# Mutating an antibody Fv against 6-pyruvoyl tetrahydrobiopterin synthase

The antibody covered a surface of 6-pyruvoyl tetrahydrobiopterin synthase built mostly from helices and loops, where aromatic and aliphatic side chains lay among acidic and basic ones. All structures and binding outcomes here were computed, not measured.

Target sequence: MKRVFGFSACHRLHSKSLSDEENKRIFGKCNNPNGHGHNYKVEVTVRGKIDHNTGMVMNLTDLKQHIEEAIMKPLDHKNLDLDVPYFAHVVSTTENLAVYIWDSMAKRLPACMLYEIKVYETDKNIVVYRGE

Starting Fv: VH: QVQLQQSGPRLVRPSQTLSLTCAISGDSISSPLVAWSWIRQSPSRGLEWLGRTYIRSRRLDDYAVSVKSRITVNPDTSRNQFTLQLNSVTPEDTALYYCARIELNLDEDEKLSEYWGQGTLVTVSS VL: QSALTQPASVSGSPGQSITISCTGTSSVMRSPNLLSWYQQHPDKAPKVLLYEASKRASGVSSRFSGSKSGNTASLTISGLQAEDQADYHCSSFDENREMVFGGGTKLTVL

Backbone model:
Amino acid sequence: MKRVFGFSACHRLHSKSLSDEENKRIFGKCNNPNGHGHNYKVEVTVRGKIDHNTGMVMNLTDLKQHIEEAIMKPLDHKNLDLDVPYFAHVVSTTENLAVYIWDSMAKRLPACMLYEIKVYETDKNIVVYRGE
Amino acid sequence: QVQLQQSGPRLVRPSQTLSLTCAISGDSISSPLVAWSWIRQSPSRGLEWLGRTYIRSRRLDDYAVSVKSRITVNPDTSRNQFTLQLNSVTPEDTALYYCARIELNLDEDEKLSEYWGQGTLVTVSS
Amino acid sequence: QSALTQPASVSGSPGQSITISCTGTSSVMRSPNLLSWYQQHPDKAPKVLLYEASKRASGVSSRFSGSKSGNTASLTISGLQAEDQADYHCSSFDENREMVFGGGTKLTVL
């Protein structure tokens, strides 16, 4: 079972472990001190037995509520670096965003139900994370 | 309940390496959304964050710029502990050292719980 | 010099309310979500009181409250008690993701 949704956020890609020259070389335009934004698309995939009474792996309303609490409320229309405490500790790359989303969703779902988080930063910049 | 127990030498000679250990009980060092940190305190500089480790598919370590050339924070998943290693110490590194468990994310209805070790006073002197 | 500025000391009588200020740059004070307050009794580790500028940590009395206005955060202790005598530190994160602390405020209960 898969649910697709989107949110808008801004950020800056910057690492203090790198020199200013290295930051510009590695992150390019994404290192702009004033930040930049994306319309992220996220696919949440869950797995499990199909319930004989409902014909579903889980209730879609419950999954939507978990997505709202884990992803939409904390991230949508936010500056990832300034508004989200997690990204005070971790660079807000698409890879690290996928890990954050995975950990936040897995916390709210039954054990082993979460299968995959897929994050589109753009139509062509995509990250897939399966909890490895 | 989570507890952090510190151990290590209390006297270190200048130019040597300061090494402290923080043992974790009641939680896993690999717990998601938790960073394992070192903070020190001295009369002249107050509380000073030194660095942290955060273990996921890879380590996401981060260190204070003031010490990053000399510091390593090493997790040990088999012993459920993490260490501070600070090379080439000087008397200015004399401080009370704390380890801490810092939660990186909370649900709307959760309240923050933060756990600190008991502190280790380390003196750097000849 | 500390990235966050606090008064060196404040004092109050039992039953009074007191407020401790914490001021920083727009960078360090950029978001209330990054602001915390700690209480530290002598010979003890700091204990978190408030996070996200105003939320109370687990087990913290409702006598402790916090706010942020512009680049200044405030910790207010109402109904002051002798046990509140301690050092108080504010903290935030700078643009380099380093945790930074104020210099601390010694609260004396007269």

HC and LC mark the antibody's heavy and light chains, and residues without a chain label belong to the target. Numbering is sequential along each chain. Each step was compared with the baseline, the best design up to that point.

## Step 1: HC P32K + HC S57G

HC P32 in CDR-H1 rested against D103, while HC S57 in CDR-H2 only grazed E132. In the double variant, predicted recognition of the target was poorer than in the baseline, which was kept. No reliable pose emerged. Losing a proline and gaining a glycine may each have loosened a loop, but their effects could not be separated.

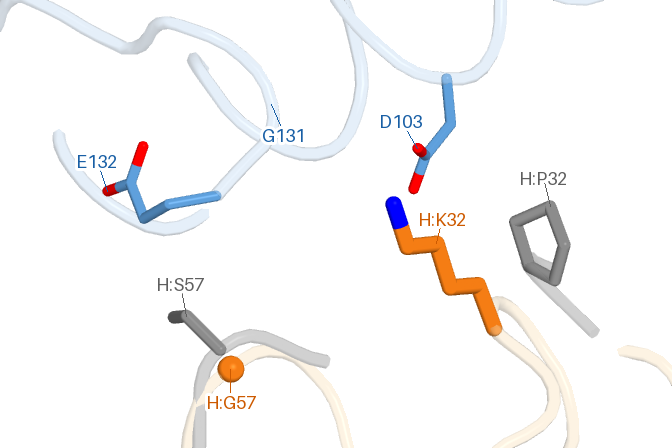
HC P32K + HC S57G near D103, G131 and E132, with old side chains in gray, new ones in orange and target residues in blue. Here and below, any dashes link polar atoms that lie close in one sampled model; some don't hold up in repeat predictions, and the text doesn't count them.

## Step 2: HC R52Y + LC R97V

HC R52 in CDR-H2 lay against H89 and hydrogen-bonded to its backbone. LC R97 in CDR-L3 formed a salt bridge with D81, hydrogen-bonded to the backbones of H14, F87 and V90, and packed along A88 to V91. Carrying both mutations, the binder was predicted to attach less firmly, and the pair was dropped. The new contacts were uncertain. Valine cannot supply arginine's polar network, a plausible cost, though the tyrosine may also have contributed.

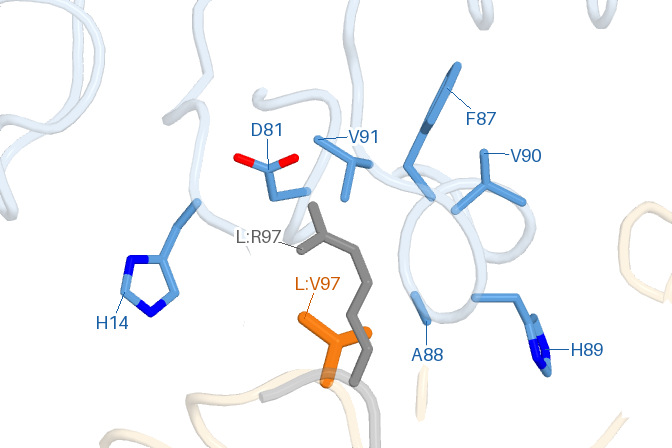
LC R97V overlaid on the earlier pose, with H14, D81 and F87 to V91.

## Step 3: LC A57P

LC A57 in CDR-L2 had no consistent contact with the target. When modeled, proline appeared to impair binding, so alanine stayed. The complex could not be placed with confidence, and direct contacts did not explain the loss.

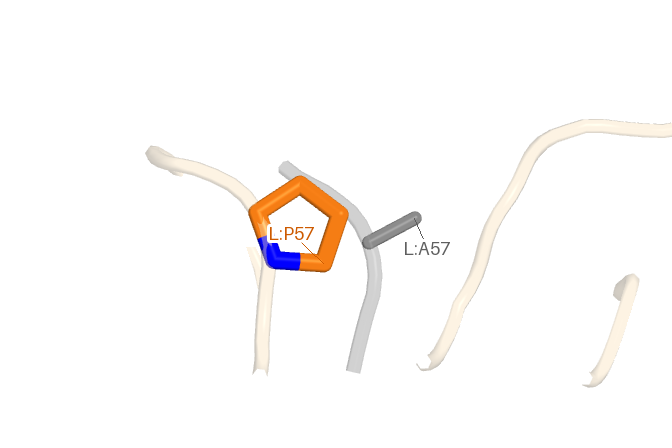
LC A57P, with no target residue close enough to draw.

## Step 4: HC L106N

HC L106 in CDR-H3 made only glancing contact with K107. The prediction for asparagine was unfavorable, and leucine was retained. No dependable geometry resulted. The leucine may have helped shape its loop in a way that a small polar side chain could not.

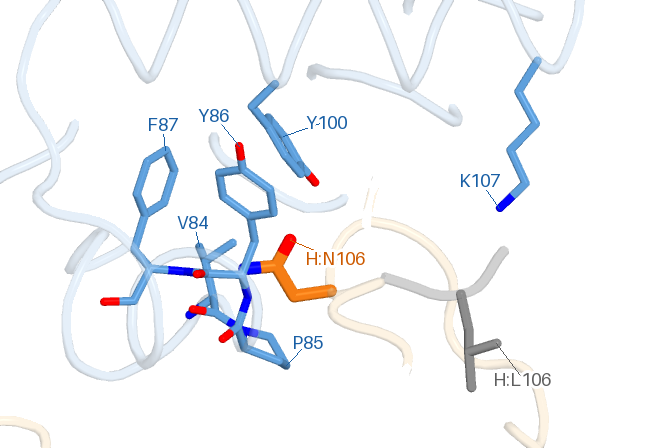
HC L106N overlaid on the earlier pose, with V84 to F87, Y100 and K107.

## Step 5: LC R30N

LC R30 in CDR-L1 leaned on L82. In a word, the predicted effect was neutral, and the baseline stood. Asparagine also packed against L82, while LC S31 gained packing with L82 and LC L34 with A88. This contact apparently needed neither the length nor the charge of arginine.

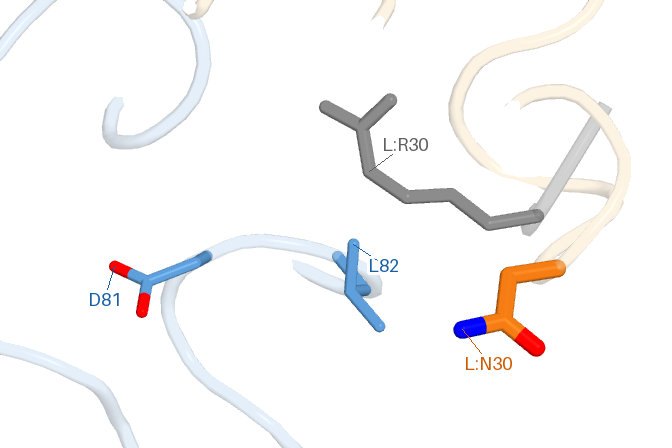
LC R30N beside D81 and L82.

## Step 6: HC I102Q

HC I102 in CDR-H3 just brushed H89. Glutamine was computed to reduce affinity and was not kept. Its contacts remained unresolved. So light a touch explained little, although the branched, nonpolar isoleucine may have supported the loop from within.

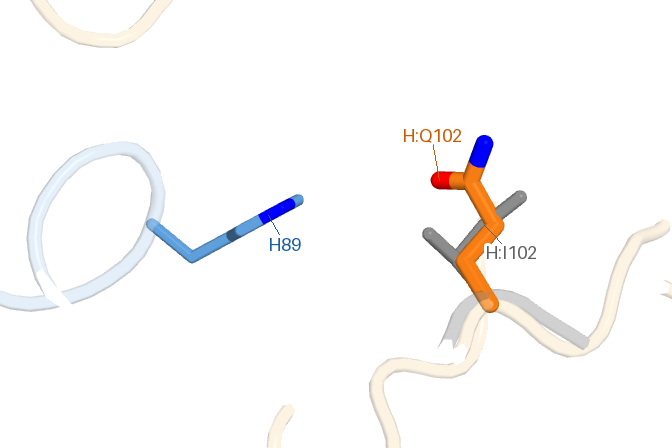
HC I102Q beside H89.

## Step 7: HC L33Y + LC R97M

HC L33 in CDR-H1 sat against Y86, D103 and K107, and LC R97 held D81 and the backbones of H14, F87 and V90. Modeled recognition was poorer in this variant, and neither mutation was carried forward. There was no trustworthy pose. Methionine, like valine, lacks arginine's charge and hydrogen-bond donors, while tyrosine may have crowded the leucine's site. Either could have been responsible.

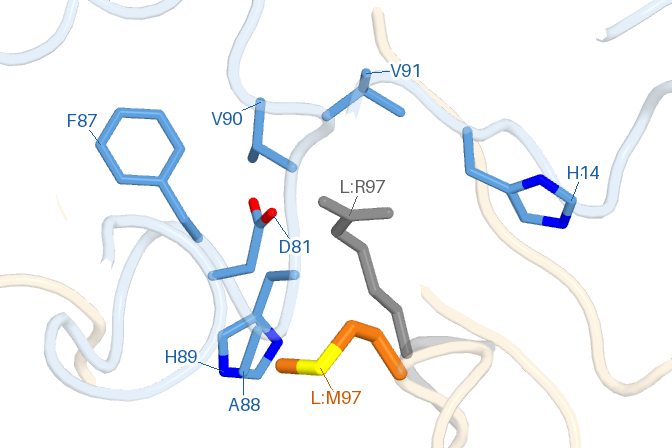
LC R97M overlaid on the earlier pose, with H14, D81 and F87 to V91.

## Step 8: LC L34P

LC L34 in CDR-L1 lightly contacted L82, P85 and A88. With proline there, the binder was expected to attach less firmly, leaving the baseline unchanged. The binding arrangement was unclear. Proline restricts the backbone and removes its amide hydrogen, which may have distorted the loop.

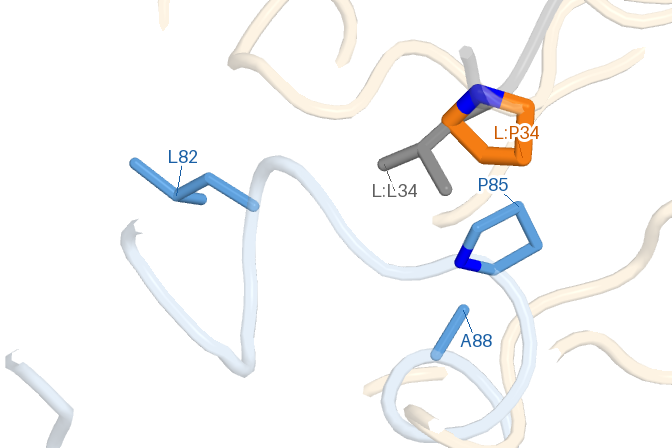
LC L34P overlaid on the earlier pose, with L82, P85 and A88.

## Step 9: LC E98L

LC E98 in CDR-L3 lay along K16 and formed a salt bridge with it. In the model, leucine appeared to impair binding and was discarded. Although no firm pose was obtained, leucine cannot pair with lysine's charge, so the missing salt bridge was the likely cause.

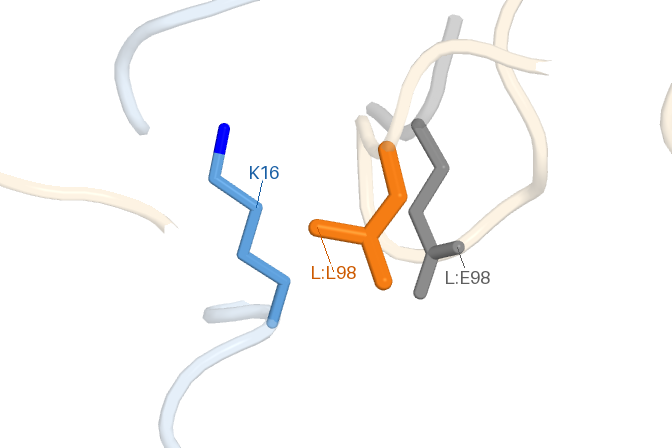
LC E98L beside K16.

## Step 10: HC L106W

HC L106, at the edge of K107's reach, was this time replaced by a large aromatic residue. The computed effect was unfavorable, and leucine again stayed. The tryptophan could not be reliably placed. With both asparagine and tryptophan disfavored, the loop seemed to prefer a medium-sized nonpolar side chain here.

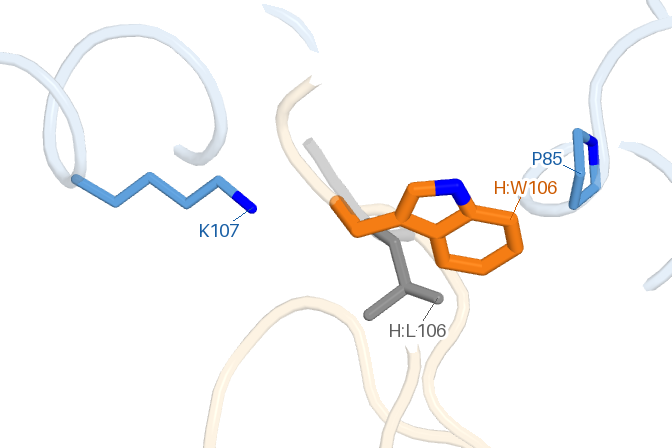
HC L106W near P85 and K107.

## Step 11: HC R56Y + LC L34Q

HC R56 in CDR-H2 packed against V99 and formed a salt bridge with D103. LC L34 only skimmed L82, P85 and A88. In short, predicted binding was far better, and this variant became the baseline.

HC Y56 lay against D103 and A106, while LC Q34 hydrogen-bonded to the backbone of D81 and packed against L82. Elsewhere, HC P32 shifted from D103 to K107, HC L33 gained contact with S104, and framework residue HC W49 met H89. Two hydrogen bonds disappeared, from HC R52 to the H89 backbone and from HC Y54 to Y86.

The flat tyrosine ring may have fitted the helix surface better than a flexible arginine, and glutamine may have turned a marginal contact into a polar anchor. Because they arrived together, neither could be credited alone.

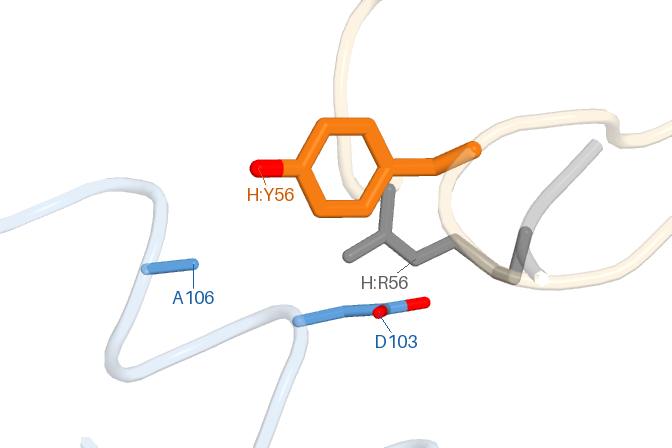
HC R56Y near D103 and A106, with the earlier binder overlaid on the variant's pose.

## Step 12: HC S57R

In the new baseline, HC S57 hydrogen-bonded to D103 and Y129 and nestled against Y129. Arginine was predicted to reduce affinity greatly and was rejected. No convincing complex formed in the model. Despite the acidic D103 nearby, a long side chain probably did not fit where serine's hydroxyl had bonded.

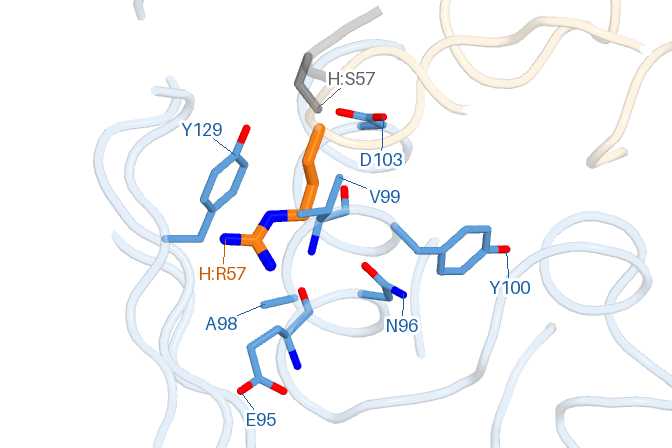
HC S57R overlaid on the earlier pose, with target residues including N96, V99, D103 and Y129.

## Step 13: HC Y54K

HC Y54 in CDR-H2 packed against Y86 and hydrogen-bonded to D103. Predicted recognition by the lysine variant was far poorer, so tyrosine remained. The new contacts could not be established. Lysine might in principle pair with D103, but it probably could not replace the ring against Y86.

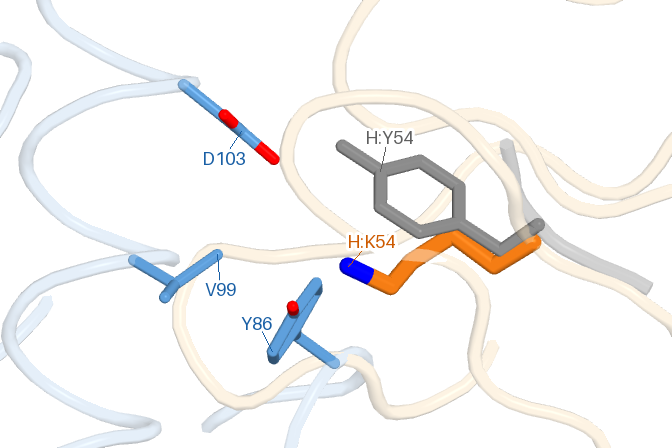
HC Y54K overlaid on the earlier pose, with Y86, V99 and D103.

## Step 14: HC Y56R + HC N105D

HC Y56 rested on D103 and A106, and HC N105 in CDR-H3 hydrogen-bonded to Y100. Carrying this pair, the binder was expected to attach far less firmly, and the baseline was kept. The pose was indeterminate. The result was consistent with a useful HC Y56 but did not isolate it, since aspartate also removed a hydrogen-bond donor and added charge to an already acidic loop.

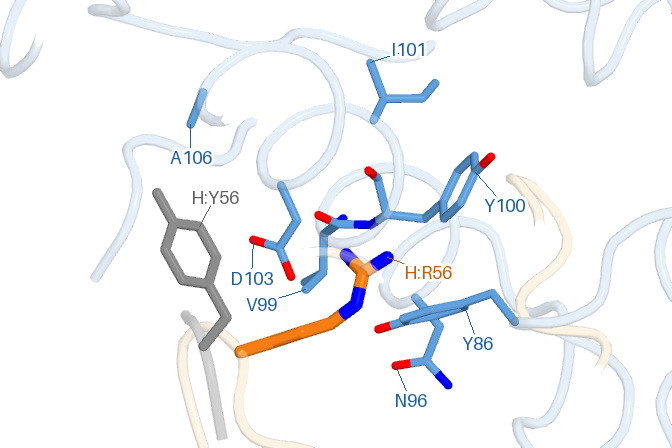
HC Y56R overlaid on the earlier pose, with target residues including V99, Y100, D103 and A106.

## Step 15: HC R58P

HC R58 in CDR-H2 lay against V99. The prediction for proline was strongly unfavorable, and it was not adopted. With no secure pose, the cause could only be inferred: proline may have both given up the V99 contact and bent a loop that carried several others.

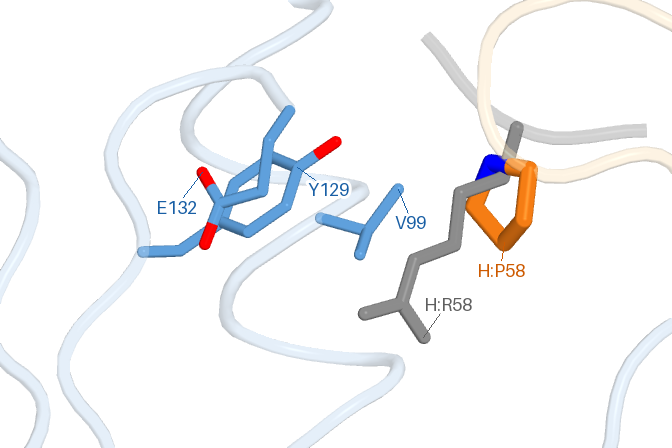
HC R58P near V99, Y129 and E132.

## Step 16: HC L33K + HC S57N

HC L33 was tucked against Y86, Y100, D103 and S104, while HC S57 bonded to D103 and Y129. Summed up, modeled binding was far worse, and both mutations were dropped. Their contacts were not reliably defined. Lysine may have buried a charge, or asparagine may have outgrown the serine's site, or both.

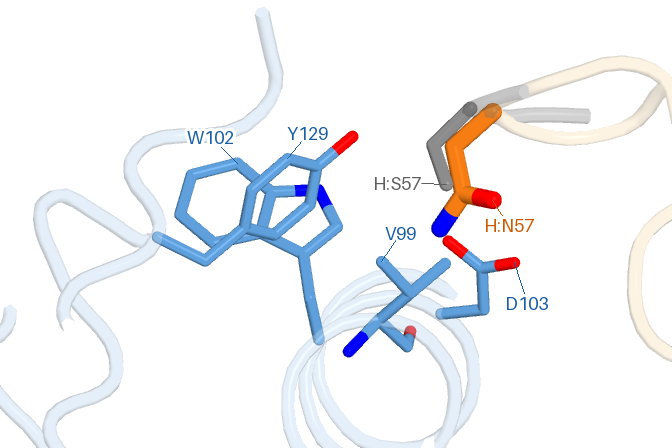
HC S57N overlaid on the earlier pose, with V99, W102, D103 and Y129.

## Step 17: HC E103Q

HC E103 in CDR-H3 had no lasting contact with the target. Glutamine was computed to enhance affinity and joined the baseline. HC Q103 only grazed P85, too little to explain the gain. Removing a negative charge may have eased repulsion within the acidic loop or lowered the cost of shedding water on binding.

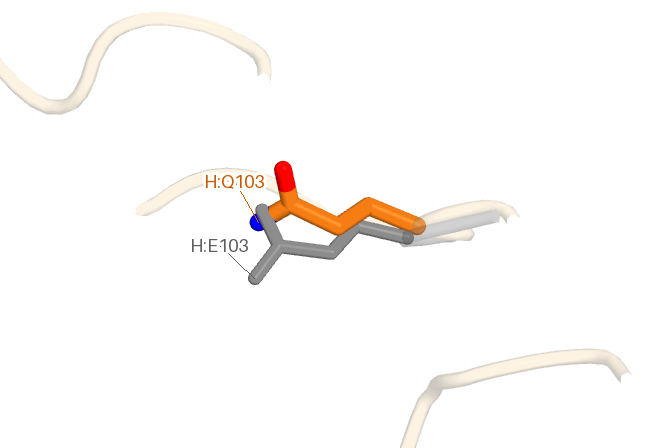
HC E103Q, with no target residue within drawing range.

## The design with HC R56Y + HC E103Q + LC L34Q

The best design overall carried these three mutations. It was predicted to bind far better than the starting Fv, with moderate confidence in the modeled interface.

Final Fv: VH: QVQLQQSGPRLVRPSQTLSLTCAISGDSISSPLVAWSWIRQSPSRGLEWLGRTYIYSRRLDDYAVSVKSRITVNPDTSRNQFTLQLNSVTPEDTALYYCARIQLNLDEDEKLSEYWGQGTLVTVSS VL: QSALTQPASVSGSPGQSITISCTGTSSVMRSPNQLSWYQQHPDKAPKVLLYEASKRASGVSSRFSGSKSGNTASLTISGLQAEDQADYHCSSFDENREMVFGGGTKLTVL

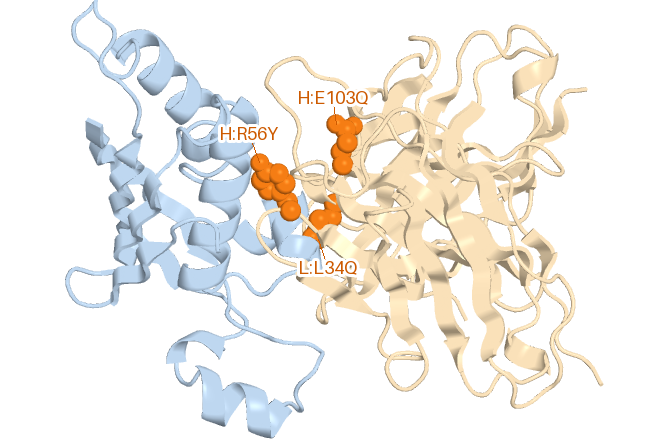
The whole final complex, with the target in pale blue, the binder in pale orange and side chains that differ from the start as orange spheres.

## What the predictions favored against this target

On the helical surface around Y86 and D103, the predictions favored close packing with well-placed hydrogen bonds. That meant nonpolar HC L33 and aromatic HC Y54 against Y86, the small hydroxyl of HC S57 between D103 and Y129, and HC R58 along V99. A ring at HC Y56 and an amide at LC Q34, reaching the D81 backbone, were favored as a pair.

Around the target's loops, they favored complementary charges. Acidic LC E98 and HC D62 paired with K16, and LC R97 engaged D81 and nearby backbone, although that arginine was only mutated alongside other residues. In CDR-H3, HC L104 and HC N105 bonded to Y86 and Y100, while HC D107 and HC E108, never mutated, paired with R108 and K73. The loop's less engaged positions did best with aliphatic HC I102 and HC L106 and a neutral HC Q103.

The predictions disfavored new prolines at the three CDR positions tried, long basic side chains in place of HC Y54 or HC S57, and loss of the LC E98 charge. LC R30 tolerated asparagine, but sparse contact with the target was no guarantee that a position was free to change.